Side-chain replacements in a minibinder against phosphoribosylglycinamide formyltransferase

The target is phosphoribosylglycinamide formyltransferase from Streptococcaceae.

Target sequence: MKKIAVFASGNGSDFQVIAEQFPVEFVFSDHRDAYVLERSKNLGIKSYAFELKEFDDKAAYEEAIVKLLEEHKIDLVCLAGYMKIVGPTLLAAYEGRMINIHPAYLPEFPGAHGIEDAWKAGVDQSGVTIHWVDSGVDTGQVIKQVRVPRLPDDTIESFETRIHEAEYQLYPQVLESLGVGRK

Starting binder sequence: MTLKERFNEVFDELERRYGLREAIYIAGRFIFFLAKLNASIYGSPNYQALAEFVDELHDLNHDAKKKRGVR

Modelled complex:
Amino acid sequence: MKKIAVFASGNGSDFQVIAEQFPVEFVFSDHRDAYVLERSKNLGIKSYAFELKEFDDKAAYEEAIVKLLEEHKIDLVCLAGYMKIVGPTLLAAYEGRMINIHPAYLPEFPGAHGIEDAWKAGVDQSGVTIHWVDSGVDTGQVIKQVRVPRLPDDTIESFETRIHEAEYQLYPQVLESLGVGRK
Amino acid sequence: MTLKERFNEVFDELERRYGLREAIYIAGRFIFFLAKLNASIYGSPNYQALAEFVDELHDLNHDAKKKRGVR
């Protein structure tokens, strides 16, 4: 069975959903005060956090992350609201073994503001995409994606909520398809 | 002056003009577009400098959210 680690920068709601259904070796955050770390504590799951500014440069930062991943024999890195750009050190170590979830129907609305961009564009629908991570931002091969409608009575908040609900369905489906055994 | 230092100067002007939240949004859109174009057309040598600037924008946004109590 594949061993997974989840990376998150903030709330960690996707981590919560994953960890309720799949064995997660640990969660990693780039912020020591991220709420996802409270989620991991409550779930009894190991957590680690490294602040980028505490390292000499991004390469040294990612070397520490790679060492952590290798110590735990991680087969698949699952990015879920992880906001740092994956640099060449981490990518080289986990090429072909790292996935990301994006709250839009790629290639539509790439980047850190996909939900807000879709909202401002006034589209009738957006989506959620899970894809392999490569050297670009949101450019790796798509694994699976779904459409998420914008309803006539939506606010940006209710639209965002519907996108997140779709994330909670999609990520478990993809993990199962990639050979991550359910609990 | 490095590319990162030039982007920091541009960001400071955006923040002065529009405030932190809007500056983060504008800068993030710009840098993402340039990083994607650079990676696809010219290879990756400038990609890392742009990625580092994006990482700094994320840190600013994270800190702003925590000050407002956003989890």

Binding has not been measured, and all structures and outcomes described here are computational predictions.

Design 1 changes Tyr25 to Arg and Gln48 to Phe in the starting binder, which serves as the initial reference, and is expected to make little difference. Tyr25, on binder helix 2, lies against target His113, Glu116 and Lys120 and hydrogen-bonds to target Asp117. Arginine gives up these contacts and brings a positive charge close to that lysine. On helix 3, Gln48 only grazes target Pro88, whereas phenylalanine rests on target Gly87, Pro88 and Ser135. The gain may offset the loss, and the reference stays unchanged.

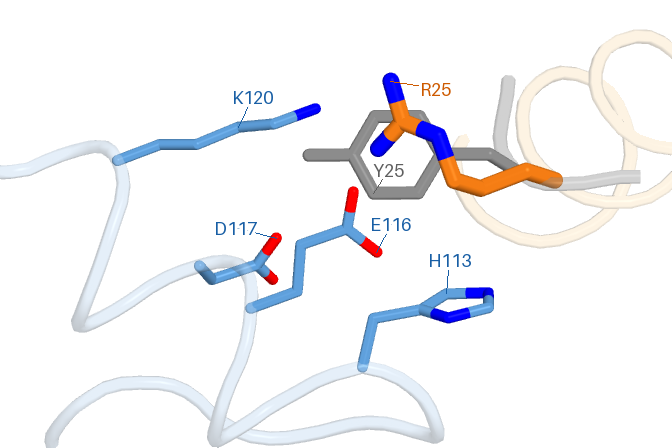
Binder Tyr25 to Arg, with the old side chain in gray, the new one in orange and target His113, Glu116, Asp117 and Lys120 in blue. Throughout, dashed lines are the polar contacts of just the one model drawn; the text follows the consensus of the predictions, so the two can differ.

Design 2 combines Tyr25 to Met with Lys36 to Glu, both on helix 2, and is expected to hurt severely. The variant cannot be placed reliably on the target, so its contacts are unknown. Methionine lacks the tyrosine's ring and the hydroxyl that can bond to target Asp117. Binder Lys36 only brushes target Pro110, but reversing its charge may also contribute.

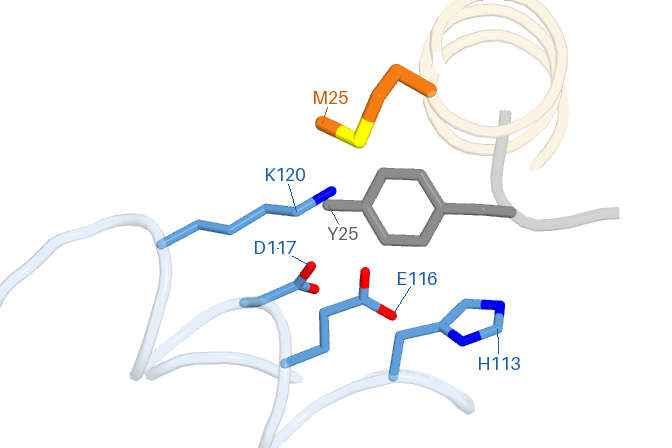
Binder Tyr25 to Met, overlaid on the reference pose beside target His113, Glu116, Asp117 and Lys120.

In design 3, Tyr25 to Gln and Arg71 to His are expected to hurt. No dependable binding geometry emerges. Glutamine can form hydrogen bonds but offers no aromatic face to the target surface around His113. The other replacement alters the binder's C-terminal residue, which in the reference leans on and hydrogen-bonds to target Tyr35 while its backbone bonds to target Asn11. Either change could be responsible.

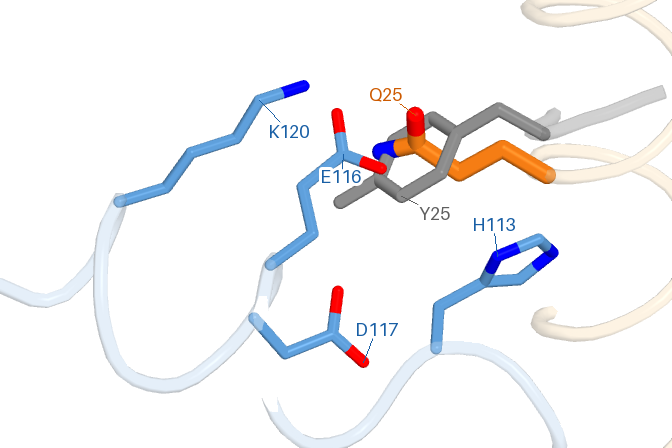
Binder Tyr25 to Gln, superimposed on the reference pose with target His113, Glu116, Asp117 and Lys120.

Tyr25 to His and Lys36 to Val, in design 4, are expected neither to help nor to hurt, and are not kept. Histidine makes only glancing contact with target His113 and Glu116, and valine has no persistent partner. The tyrosine's hydrogen bond to target Asp117 thus appears dispensable, and its loss alone is unlikely to explain designs 2 and 3.

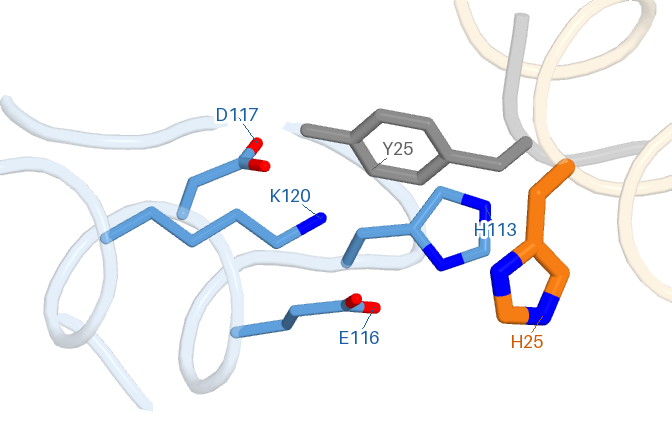
Binder Tyr25 to His beside target His113, Glu116, Asp117 and Lys120.

Design 5 carries Asp55 to Lys and Lys66 to Arg on helix 3, a pair expected to hurt greatly. In the reference, Asp55 sits against target Leu52 and Lys84, forms a salt bridge with target Lys58 and hydrogen-bonds to the backbone of target Ile85. Binder Lys66 touches target Asp33 and bonds to its backbone. The variant's position is uncertain, but a positive charge placed among target lysines seems a likelier cause than the conservative change to arginine.

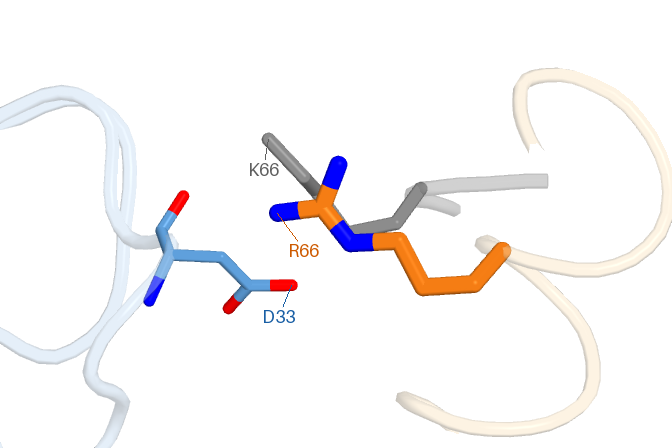
Binder Lys66 to Arg, overlaid on the reference pose near target Asp33.

With Tyr47 to Ile and Arg71 to Glu, design 6 is expected to perform much like the reference and is not adopted. Tyr47, on binder helix 3, loses its hydrogen bond to the backbone of target Ser135, and the C terminus lets go of target Asn11 and Tyr35. Neither new side chain finds a lasting partner, which suggests that the original contacts contribute little.

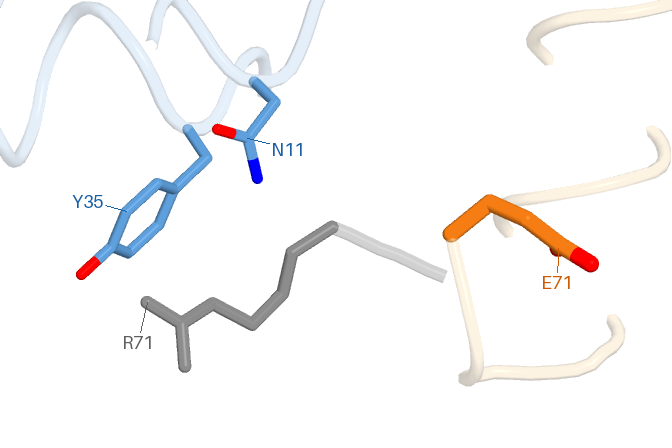
Binder Arg71 to Glu with target Asn11 and Tyr35.

Design 7 introduces Phe32 to Leu and Lys66 to Leu, with no appreciable effect expected. Phe32 reaches from binder helix 2 across target Pro110, Gly111 and Val137, whereas the smaller leucine meets only the proline. Binder Leu66 stays against target Asp33 without the lysine's hydrogen bond. Nonpolar contact may be sufficient at both sites, but neither replacement is retained.

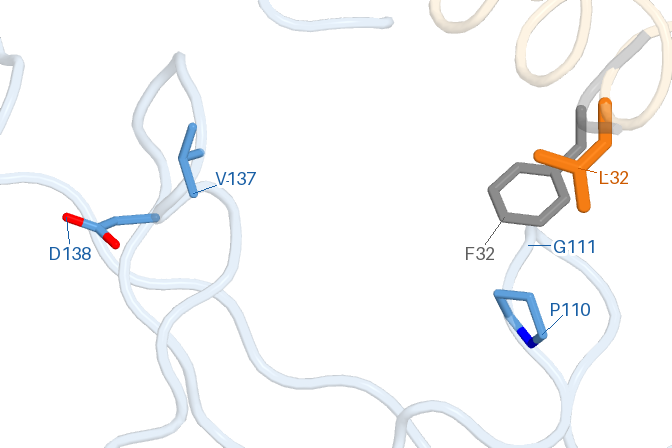
Binder Phe32 to Leu with target Pro110, Gly111, Val137 and Asp138.

For design 8, Arg29 to Lys and Ala51 to Leu, the expected effect is neutral and the reference stands. On helix 2, lysine preserves the arginine's salt bridge to target Asp117, as its positive charge would suggest. On helix 3, leucine touches target Ile85 just as alanine does. Nearby, binder His58 trades its contacts with target Asp30 and His31 for a hydrogen bond to the backbone of target Met83, and binder Asp59 comes to rest on target His31.

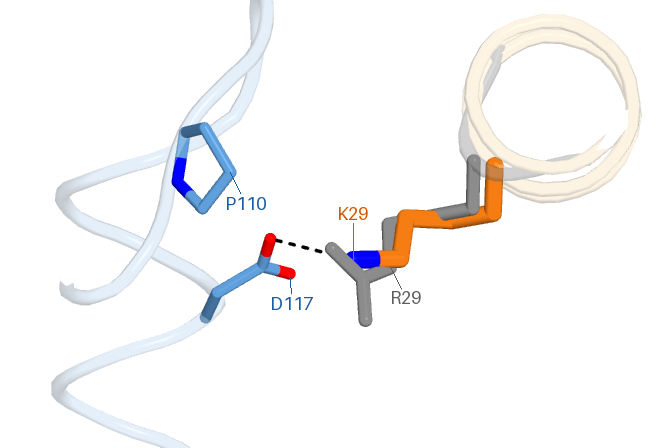
Binder Arg29 to Lys with target Pro110 and Asp117.

Design 9 pairs Ala51 to Leu with Asp59 to Phe and is expected to hurt. The bound arrangement is unresolved, but Leu51 is tolerated in design 8, so suspicion falls on binder position 59 in helix 3. Although its aspartate lies near the like charge of target Asp30, it forms a salt bridge with target Lys84. Phenylalanine cannot make that bridge and may be too bulky for this polar site.

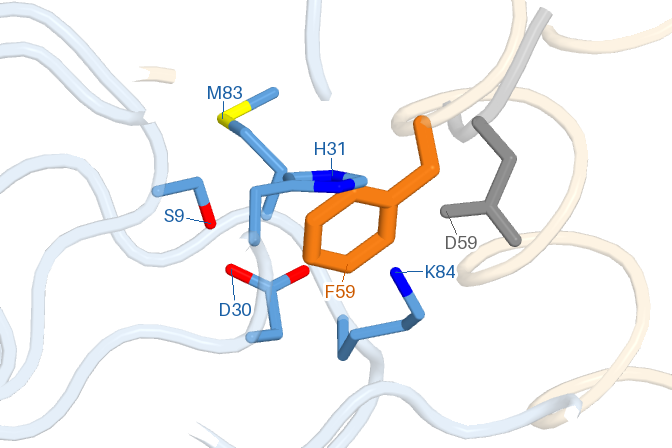
Binder Asp59 to Phe, set on the reference pose among target Ser9, Asp30, His31, Met83 and Lys84.

In design 10, replacements Tyr25 to Leu and Arg29 to Asn are together expected to hurt. The original residues, a turn apart on helix 2, both engage target Asp117. Leucine's side chain cannot hydrogen-bond, and asparagine is short and uncharged. The binder may therefore lose its hold on that aspartate, although the modelled complex is too uncertain to confirm this.

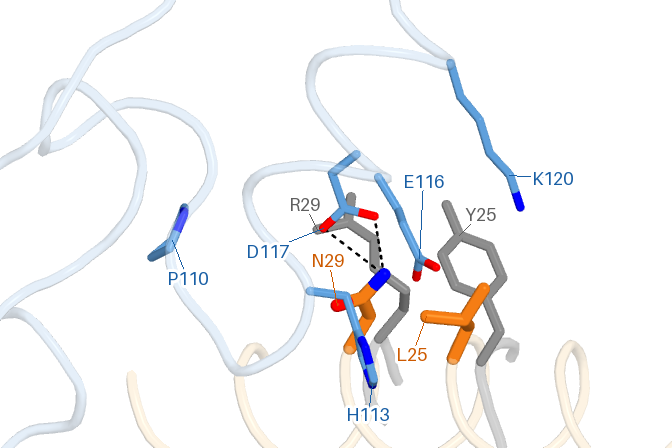
Binder Tyr25 to Leu and Arg29 to Asn with target Pro110, His113, Glu116, Asp117 and Lys120.

Design 11 changes Val54 to Pro and Asn61 to Leu, both on helix 3. It is expected to help and becomes the reference. The local contacts do not explain why: proline, which usually strains a helix, meets target Ile85 as valine does, and binder position 61 has no consistent target contact before or after. Elsewhere, binder Arg21 gains salt bridges to target Glu116 and Glu160 and touches target Ile156. Binder Ala51 eases away from target Ile85, and binder His58 loses its hydrogen bonds to target Asp30 and His31. The binder may be seated a little differently.

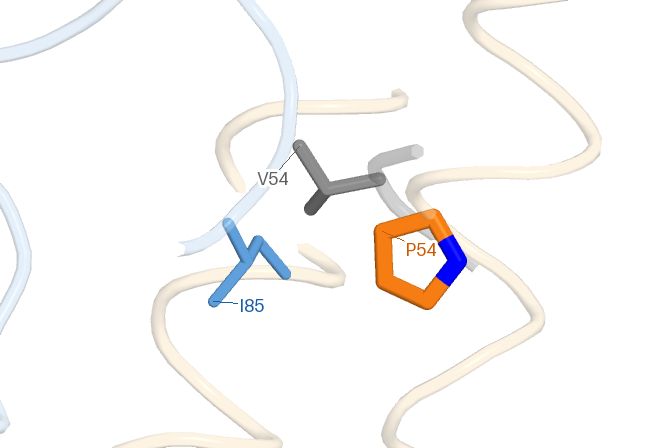
Binder Val54 to Pro beside target Ile85.

Ala39 to Glu and Asp59 to Phe, made on this reference in design 12, are expected to hurt badly. Ala39, on binder helix 2, scarcely reaches target Ser135, and glutamate adds both bulk and charge there. Phenylalanine again removes the aspartate that pairs with target Lys84 and now also touches target His31. The new contacts cannot be assigned, but a second setback involving Phe59 suggests that it suits the site poorly.

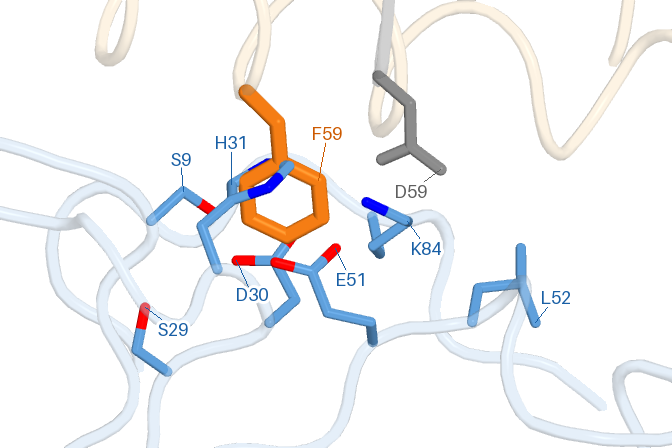
Binder Asp59 to Phe, overlaid on the reference pose with target Ser9, Ser29, Asp30, His31, Glu51, Leu52 and Lys84.

Design 13, with Phe32 to Met and Asp55 to Thr, is expected to hurt substantially. It yields no trustworthy placement. Methionine removes the ring facing target Pro110, though design 7 tolerates leucine there. Threonine cannot replace the salt bridge to target Lys58. Taken with design 5, this points to a need for negative charge at binder position 55, although neither design isolates that replacement.

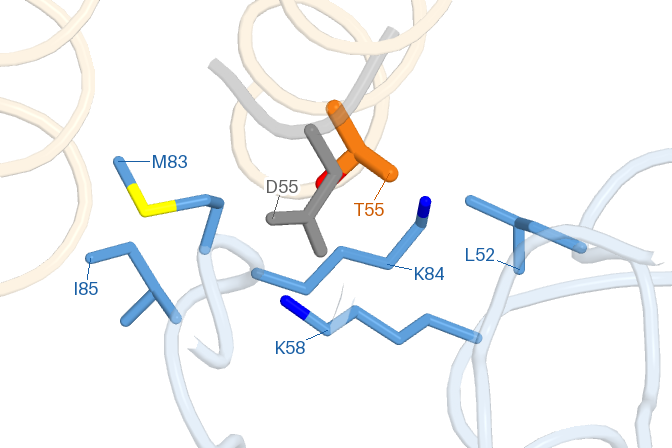
Binder Asp55 to Thr with target Leu52, Lys58, Met83, Lys84 and Ile85.

Design 14 contains Arg29 to Leu and Ala51 to Gly, which are expected to hurt. Leucine forfeits the salt bridge to target Asp117 and only skims target His113. Glycine loses the alanine's faint contact with target Lys58 and Ile85 and may loosen helix 3. Binder Glu22 no longer sits near the like charge of target Glu116, but this apparently does not compensate. Alongside designs 8 and 10, the result suggests a preference for positive charge at binder position 29.

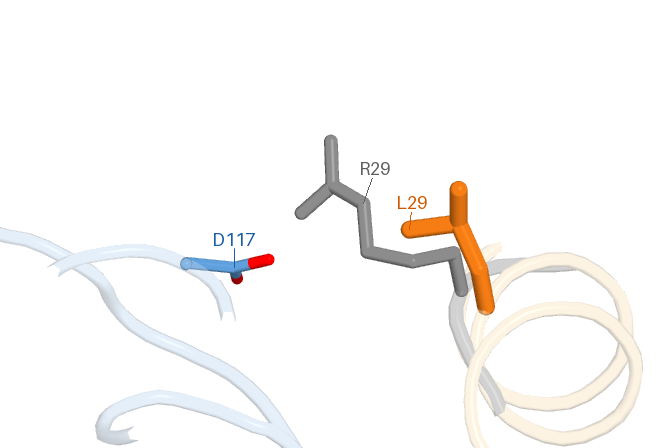
Binder Arg29 to Leu beside target Asp117.

In design 15, Gln48 to Glu and Lys66 to Met are expected to help, and both pass into the new reference. Gln48 has no stable target contact in the preceding reference, whereas glutamate lies against target Pro88. Methionine remains on target Asp33 but gives up the hydrogen bond to its backbone. In addition, binder Ala51 settles against target Lys58, and the backbone of binder Arg71 bonds to target Asn11. Closer contact along helix 3 may account for the gain, which cannot be assigned to either replacement alone.

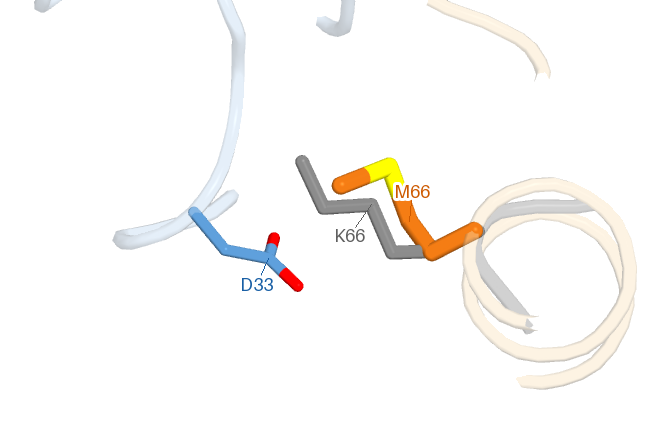
Binder Lys66 to Met beside target Asp33.

Design 16 combines Arg6 to Ile with Pro54 to Val, is expected to help greatly, and is kept. Binder position 6, on helix 1, makes no sustained target contact with either side chain, and position 54 still touches target Ile85. Binder Glu48 now rests on target Lys58 and hydrogen-bonds to its backbone, despite approaching the like charge of target Asp57. Binder Ala35 leaves target Ile85, and binder Asp59 is no longer close to target Glu51. Valine may restore a more regular helix 3, and isoleucine may affect the binder's own fold, but their contributions are not separated.

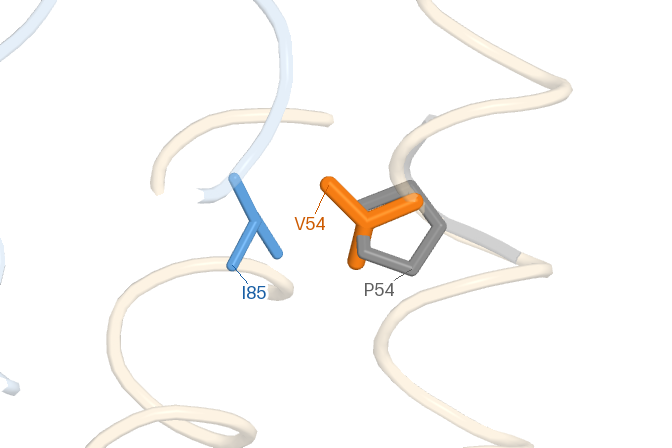
Binder Pro54 to Val beside target Ile85.

Design 16 is the best overall and is predicted to be far better than the starting binder. It carries Arg6 to Ile, Gln48 to Glu, Asn61 to Leu and Lys66 to Met, with the original valine restored at position 54.

Final binder sequence: MTLKEIFNEVFDELERRYGLREAIYIAGRFIFFLAKLNASIYGSPNYEALAEFVDELHDLLHDAKMKRGVR

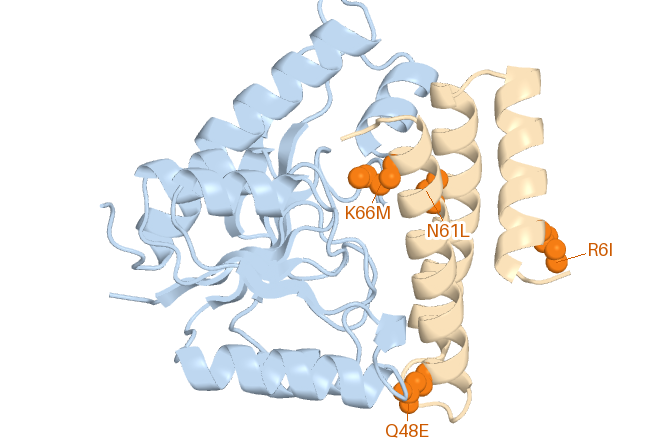
The final complex, with the target in pale blue, the binder in pale orange and side chains that differ from the start as orange spheres.

The predictions favor a binder that matches this target's charges along helices 2 and 3, although the paired replacements make each positional preference an inference. The clearest preferences are for aspartate at binder positions 55 and 59, facing target Lys58 and Lys84, and for arginine or lysine at position 29, facing target Asp117. In the final model, binder Arg21 also pairs with target Glu116 and Glu160, while binder His58 and His62 hydrogen-bond to the target's Met83 backbone and Asp33, respectively. No alternatives are tested at those positions.

Around these polar contacts, the favored binder places Tyr25 against target His113, a hydrophobic Phe32 or Leu32 on target Pro110, and compact Ala51 and Val54 on target Ile85. Glutamate at binder position 48, by the backbone of target Lys58, and methionine at 66, on target Asp33, accompany predicted gains. So do hydrophobic residues at binder positions 6 and 61, outside the interface, whereas the contacts of binder Tyr47 and Arg71 appear optional. The predictions argue against neutralizing or reversing the charge at binder position 55, placing a bulky aromatic at 59, or leaving 29 uncharged, and they give no reason to replace Tyr25.